# Reading an antibody interface on an Activator of Hsp90 ATPase 1 family protein

The target, a protein of this family from Pseudomonadota: MTALYDGLQFKTPLEAQWAAFFDLAGWEWRVNPSPVGDWSPDLRVSFPCGHTECSGSHTLLVSVLPISNVEDFGTHPALSYSYSVPGTKADAGAVFGSSPTVTRWEMAHGAGGGLDDVTYWVENASALWTKAATLVS

The starting antibody Fv: VH: EVQLVESGGGLVQPGGSLRLSCAASGYTFIVGYIHWVRQAPGKGLEWIGGIRVYTGNTIFSPKFKGRFTISADTSKNTAYLQMNSLRAEDTAVYYCARNSGSSRLAYWGQGTLVTVSS VL: DIQMTQSPSSLSASVGDRVTITCRASSSDDDDEYHWYQQKPGKAPKLLIYSASNLASGVPSRFSGSRSGTDFTLTISSLQPEDFATYYCQQEYFFPGSATFGQGTKVEIK

Predicted complex (target, then binder):
Amino acid sequence: MTALYDGLQFKTPLEAQWAAFFDLAGWEWRVNPSPVGDWSPDLRVSFPCGHTECSGSHTLLVSVLPISNVEDFGTHPALSYSYSVPGTKADAGAVFGSSPTVTRWEMAHGAGGGLDDVTYWVENASALWTKAATLVS
Amino acid sequence: EVQLVESGGGLVQPGGSLRLSCAASGYTFIVGYIHWVRQAPGKGLEWIGGIRVYTGNTIFSPKFKGRFTISADTSKNTAYLQMNSLRAEDTAVYYCARNSGSSRLAYWGQGTLVTVSS
Amino acid sequence: DIQMTQSPSSLSASVGDRVTITCRASSSDDDDEYHWYQQKPGKAPKLLIYSASNLASGVPSRFSGSRSGTDFTLTISSLQPEDFATYYCQQEYFFPGSATFGQGTKVEIK
């Protein structure tokens, strides 16, 4: 089932809701980035980073999955790309599920890094997620 | 249908100020960016800056930073370009254009002429 | 800053001709997007090509775009009377979404 957001037809309503969420959060997004080996990401996204060790932003290649528990991401190919994605400028592959709390990637930021999710980077993510749903048709 | 309508252009003296308006309709105004682009007579397109309407965050071409500011009023579905310390070289047609996170200027207004002359 | 150098600055052509316009970015960045616009006198610019090679809605198939490294090409396979206009390339930096236009190419009737 497809959905419309911002004049674009998305493959699923969940992908459209993520695009709307990114707009509300101030992230940049693009659909249908190039494949990475056998993996075809759904989105490329970028968001600001204020750490002096970062270059001003981070970029993720994202698979959107209709999954409501982070443990159910399993061994998804996106998660095999930690700290870099070969042949791209992306910091990591990421999986984005049914809400901002059901997201996962691993990247460097600041003087360190590690496992990450949307709620670390977006204040009031739950409220923005609810509002994003109202912008999809 | 998406529509952008600029207004507020006119004749102004050097050193003066002018505020242009970009009234938007036909889409959800908080979605994406409004950009300002100008074109001096007989010249090419020159990007001034933009605003992400929902967050209020702005970005500017280095050439215009400091003299021009961009804002939006979501209660009026209108973006603004405030121009200060105007000079003769600021004479141009000023367009607003809409972009979302998909990164293209698909929708443009008709433009409004600003003439700066002594 | 990325600079966009567009060539030629003008050209004269006849209806039916194949027209090629080139734009060169001062550096290559895979995250950047590149777009083409058409502008007729007294009118606002119109998006023709986005992301180097995708036709915008309602644009005839005689228009095409391509990218090779830092070189970006707009081609009109068979020029029509309505195609006499000025064409602009635009580089857009993916984040935070800034833009730079080429200086334009005027396509005139021969």

The site spans helices, strands and loops. It includes the target's acidic Asp6, Asp23 and Glu28, basic Arg30, Arg44 and Lys89, and nonpolar Leu24, Leu128 and Leu135. Every structure and binding effect here is computed, and none is measured.

Numbering runs sequentially along each chain. Binder residues are marked heavy-chain or light-chain, and unmarked residues belong to the target. Each design is built on and compared with the parent sequence, meaning the best so far.

## Contacts with Lys89 and Leu135

Q: Light-chain Asp29 rests against Lys89 and forms a salt bridge with it. What happens when D29N removes the charge?

A: Predicted binding is about the same, and the parent sequence stays. Asn29 only grazes Lys89, so the bridge probably contributes little.

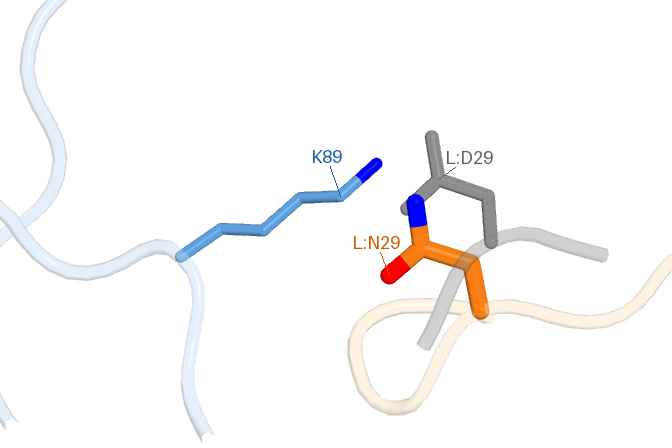
Light-chain D29N beside Lys89, with the old side chain gray, the new one orange and target residues blue. Only one of the repeated predictions is pictured each time, with dashes for its possible hydrogen bonds; some don't hold up in repeat predictions, and the text doesn't count them.

Q: Heavy-chain Thr28 lies against Leu135. What does T28S, which removes a methyl group, do?

A: The design is level by the score and is not kept. Ser28 hardly reaches Leu135, while contacts around Asp6 and Arg30 rearrange. The methyl appears dispensable.

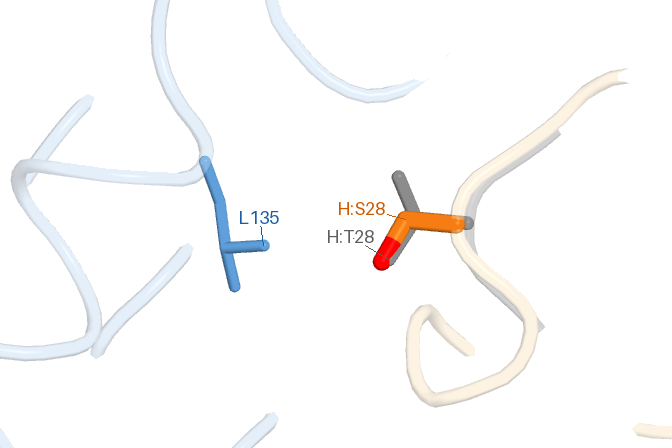
Heavy-chain T28S beside Leu135.

## The surface from Asp23 to Ser46

Q: Heavy-chain Arg52 forms salt bridges with Asp23 and Glu28, hydrogen-bonds to the backbone of Asp23 and Trp27, and leans on Gly26. How does R52F fare?

A: It is expected to be a far weaker binder and is dropped. No reliable pose emerges, but phenylalanine has neither the charge nor the hydrogen-bond donors that this acidic patch seems to need.

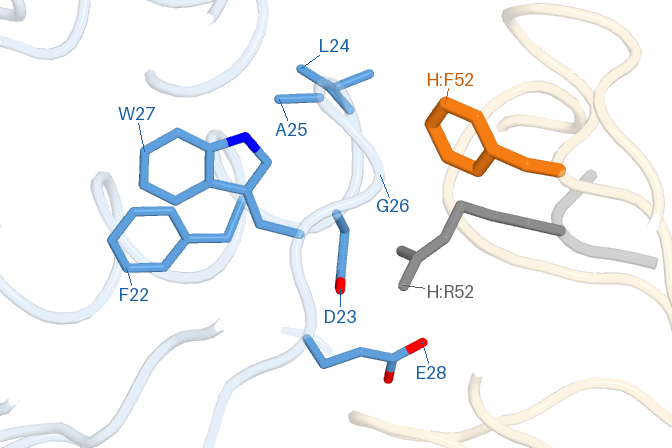
Heavy-chain R52F with the target stretch from Phe22 to Glu28.

Q: Heavy-chain Ser100 touches and hydrogen-bonds to Asp6. What if heavy-chain S100A accompanies R52Y, which puts tyrosine in that same arginine network?

A: The pair is predicted to bind much more weakly and is set aside. The pose is uncertain and the changes cannot be separated, though a hydroxyl is unlikely to replace arginine's charge.

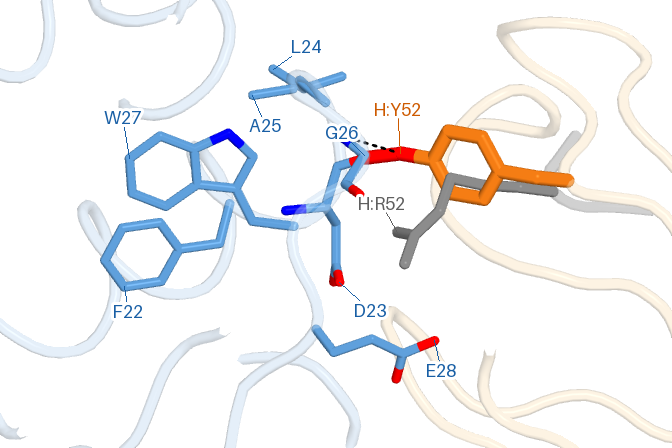
Heavy-chain R52Y near Asp23, Trp27 and Glu28.

Q: Light-chain Phe94 lies across Glu28, Trp29, Arg30, Arg44, Val45 and Ser46. What comes of adding a hydroxyl with F94Y?

A: The design is inferior by the score, so phenylalanine stays. There is no dependable pose to inspect. The hydroxyl may crowd a close fit or be buried without a partner.

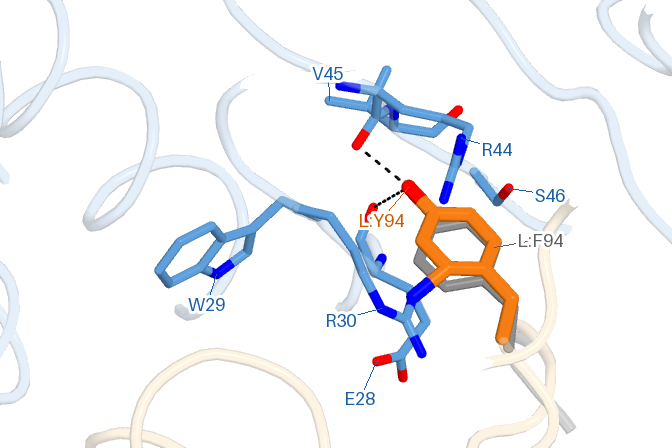
Light-chain F94Y against target residues 28–30 and 44–46.

## Around Tyr5, Asp6 and Leu24

Q: Heavy-chain Val31 sits against Tyr5 and Asp6. What does the longer side chain of V31L bring?

A: It is expected to bind about as well, and is not adopted. Leu31 keeps Tyr5 and trades Asp6 for Leu24 and Leu135, apparently an even exchange.

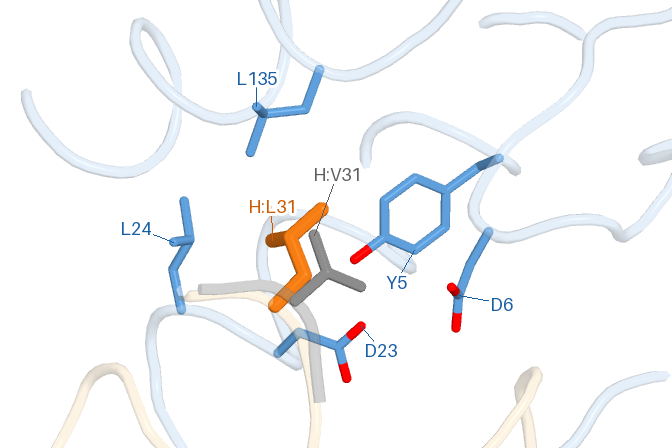
Heavy-chain V31L among Tyr5, Asp6, Leu24 and Leu135.

Q: Heavy-chain Ser100 hydrogen-bonds to Asp6, and light-chain Gly97 just brushes Glu28. What follows from heavy-chain S100V with light-chain G97P?

A: This design is predicted to bind far more tightly and becomes the parent sequence. Val100 gives up the hydrogen bond and lightly touches Asp6 and Leu8, while Pro97 settles against Glu28. Light-chain Asp31 gains a backbone hydrogen bond to Arg30, and light-chain Glu33 now rests on that arginine. Proline and valine both restrict backbone motion and may steady their loops, but neither can be credited alone.

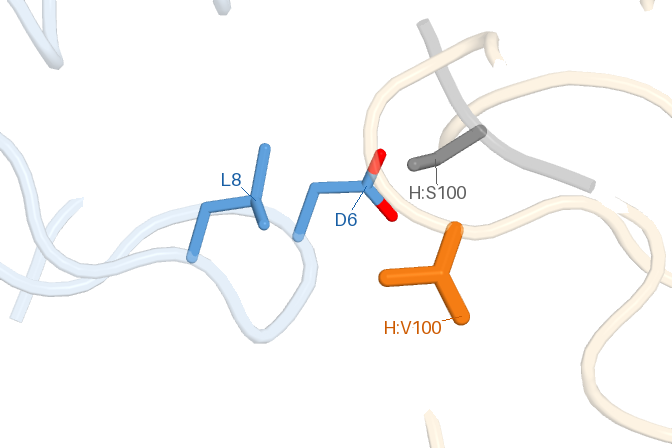
Heavy-chain S100V near Asp6 and Leu8, with the old binder laid onto the new pose.

Q: Heavy-chain Tyr54 nestles against Leu24, Leu128 and Lys131, while heavy-chain Thr55 skims residues 23–26. How do Y54D and T55S perform together?

A: They are far inferior by the score and are discarded. Asp54 only grazes Asp23 and Leu24, and Ser55 makes no lasting contact. Heavy-chain Arg52 also loses its Asp23 bridge and Trp27 hydrogen bond. Replacing a ring on a largely nonpolar patch with an acid near Asp23 is a plausible cause.

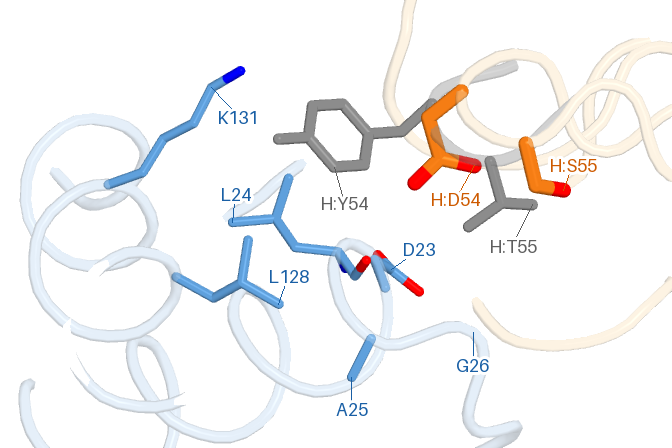
Heavy-chain Y54D and T55S near Asp23, Leu24, Leu128 and Lys131.

## Asp23, Glu28 and the arginines beside them

Q: Heavy-chain Gly32 scarcely meets Asp23, while heavy-chain Arg52 bridges Asp23 and Glu28. What happens with lysine at both, G32K and R52K?

A: The result is expected to be a weaker binder, and the parent sequence stands. Lys32 forms salt bridges with Asp6 and Asp23. Lys52 holds Asp23 but loses Gly26, Trp27 and Glu28, and heavy-chain Val31 leaves Tyr5 and Asp6. Lysine may be unable to span partners as arginine's broad tip does, or Lys32 may crowd its neighbour.

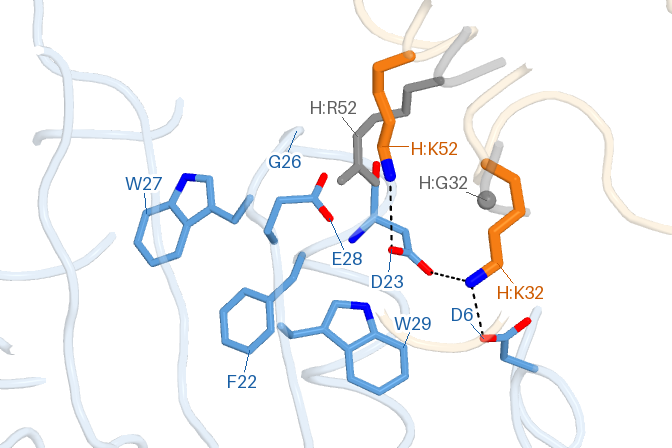
Heavy-chain R52K and G32K near Asp6, Asp23 and Glu28.

Q: Light-chain Asp32 has a faint contact with Arg30, and light-chain Phe94 covers residues 28–30 and 44–46. What does enlarging both, with D32E and F94W, do?

A: Predicted binding is weaker, so neither is kept. Trp94 touches the same residues as phenylalanine, and Glu32 has no steady partner. Light-chain Asp31 shifts from Arg30 and Arg44 to Lys89. The larger ring may nudge that loop, though the contacts do not settle the cause.

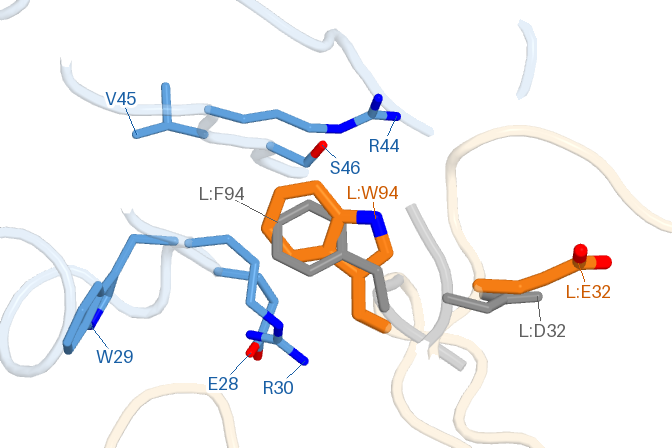
Light-chain F94W and D32E near Glu28, Arg30, Arg44 and Ser46.

Q: In this parent sequence, heavy-chain Thr28 only brushes Leu135, and heavy-chain Arg52 retains its Asp23 and Glu28 bridges. What about T28I with R52Y?

A: The design is predicted to bind much more weakly and is dropped. Its pose is unreliable. Every aromatic replacement at position 52 has fared this way, which points to the lost arginine and leaves the effect of Ile28 unknown.

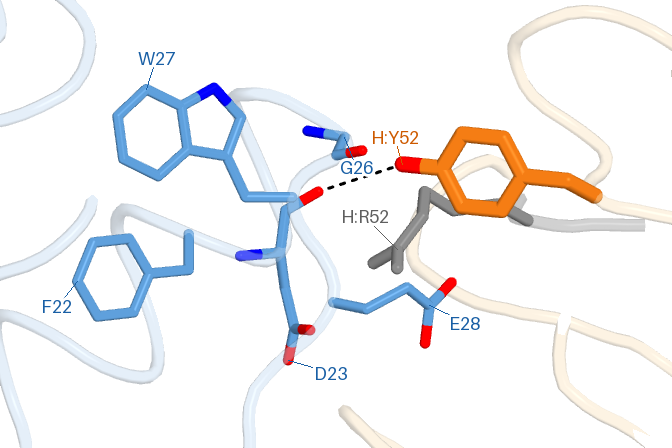
Heavy-chain R52Y near Asp23, Gly26, Trp27 and Glu28.

## The light-chain CDR3 surface

Q: Beside light-chain Phe94 and its patch around Arg30 and Arg44, light-chain Phe95 lies on Glu28, Ser46, Phe47 and Ser57. How do F94H and F95H fare?

A: Together they are far inferior by the score, and both phenylalanines remain. No trustworthy pose is found. Smaller, more polar histidines probably cover this surface less well.

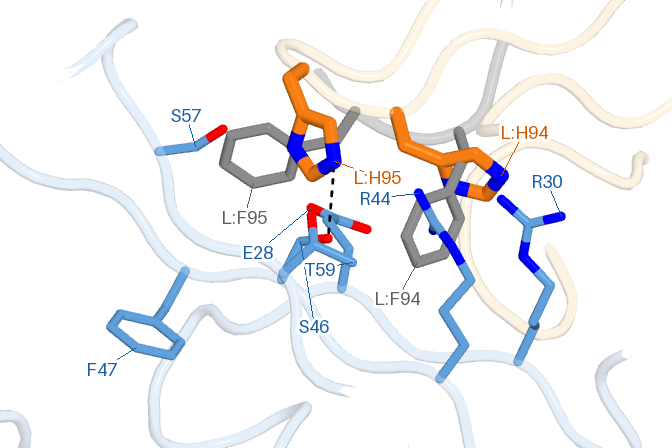
Light-chain F94H and F95H near Glu28, Arg30, Arg44, Ser46 and Phe47.

Q: Light-chain Glu92, which bridges to Arg30 in the starting design, now makes only glancing contact with it. What does shortening it with E92D do?

A: The design is expected to be a stronger binder and becomes the parent sequence. Asp92 forms a salt bridge with Arg30. Heavy-chain Ser102 also gains contact with Trp29 and a backbone hydrogen bond to Arg30. The shorter, less flexible acid seems to place its charge better.

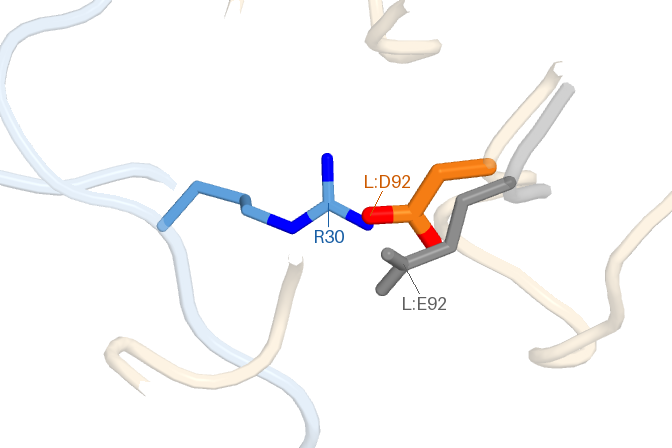
Light-chain E92D beside Arg30.

Q: Light-chain Tyr93 skims Arg30, and light-chain Phe95 still meets Glu28, Ser46, Phe47 and Ser57. What comes of Y93V with F95Y?

A: The pair is superior by the score, and both changes are carried forward. Val93 still only skims Arg30, while Tyr95 keeps Glu28, Ser46 and Ser57 but loses Phe47. These contacts do not explain the gain or show which change provides it.

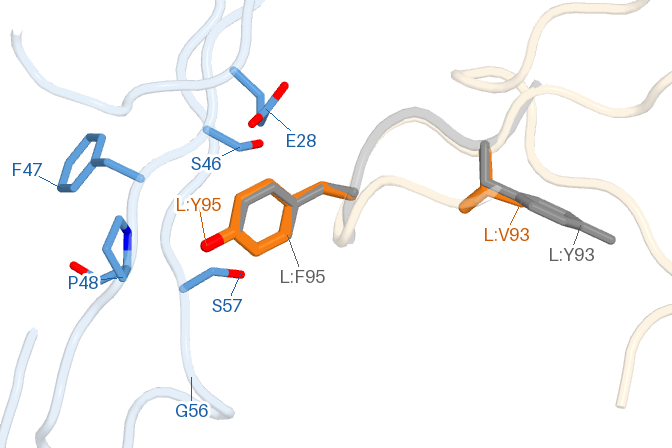
Light-chain F95Y and Y93V, shown with Glu28, Ser46, Phe47 and Ser57.

## Asp6 and the central loops

Q: Heavy-chain Val31 still rests on Tyr5 and Asp6. What does V31I, which keeps valine's branching, do?

A: Predicted binding hardly moves, so valine stays. Ile31 touches the same residues. Together with the leucine result, this suggests tolerance for medium-sized nonpolar side chains.

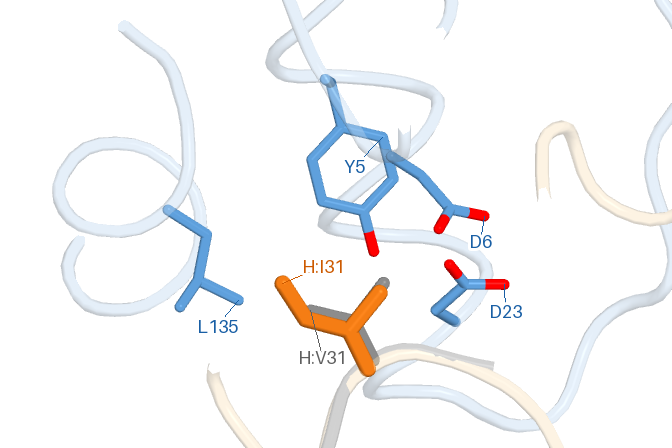
Heavy-chain V31I near Tyr5 and Asp6.

Q: Heavy-chain Gly101 hydrogen-bonds through its backbone to Asp6, and light-chain Glu33 lies against Arg30. What is the effect of heavy-chain G101L with light-chain E33R?

A: The design is predicted to bind far more weakly and is not kept. Leu101 reaches Leu8 and Trp29 but loses the Asp6 bond. Heavy-chain Ser102 loses hydrogen bonds to Asp6 and Trp29, and heavy-chain Val100 leaves Gly7. Light-chain Arg33 puts a positive charge next to Arg30. Loop distortion and repulsion could both contribute.

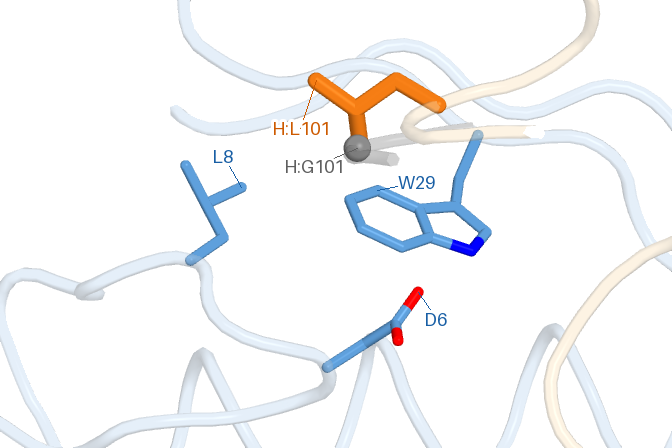
Heavy-chain G101L among Asp6, Leu8 and Trp29.

## What the target wants

The best design carries heavy-chain S100V and light-chain E92D, Y93V, F95Y and G97P. It is expected to be a far stronger binder than the starting design, and its interface is modelled with confidence.

Its sequence: VH: EVQLVESGGGLVQPGGSLRLSCAASGYTFIVGYIHWVRQAPGKGLEWIGGIRVYTGNTIFSPKFKGRFTISADTSKNTAYLQMNSLRAEDTAVYYCARNVGSSRLAYWGQGTLVTVSS VL: DIQMTQSPSSLSASVGDRVTITCRASSSDDDDEYHWYQQKPGKAPKLLIYSASNLASGVPSRFSGSRSGTDFTLTISSLQPEDFATYYCQQDVFYPPSATFGQGTKVEIK

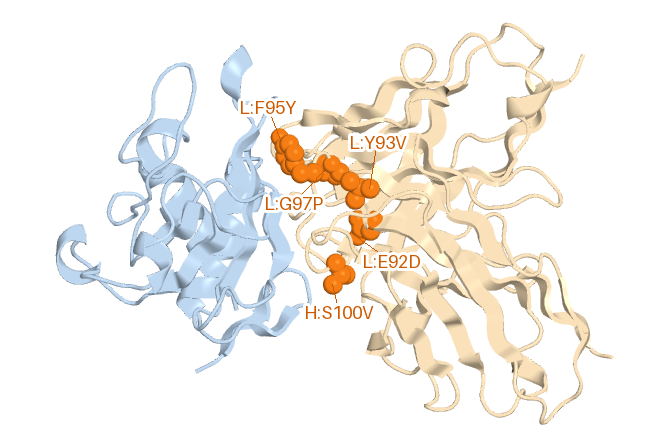
The final complex, with the target pale blue, the binder pale orange and side chains that differ from the start as orange spheres.

On the heavy-chain side, the predictions favor Arg52 between Asp23 and Glu28, and Tyr54 on the Leu24, Leu128 and Lys131 patch. They also favor a loop with Val100, Gly101 and Ser102 that hydrogen-bonds to Asp6, Trp29 and Arg30. Heavy-chain Tyr33 and Arg98 engage Glu28 and Asp6 in the model, but are untested.

On the light-chain side, they favor a short acid at position 92 facing Arg30, phenylalanine at 94, and Tyr95 paired with Val93. Pro97 rests on Glu28, and its support comes jointly with heavy-chain Val100.

The modest substitutions tried alone at heavy-chain 28 and 31 and light-chain 29 make little predicted difference. The predictions argue against aromatics at heavy-chain 52 and tyrosine at light-chain 94. Less certainly, because these changes come in pairs, they disfavor lysine at heavy-chain 52, an acid at heavy-chain 54, bulk at heavy-chain 101, tryptophan at light-chain 94, histidines at light-chain 94 and 95, and a positive charge beside Arg30.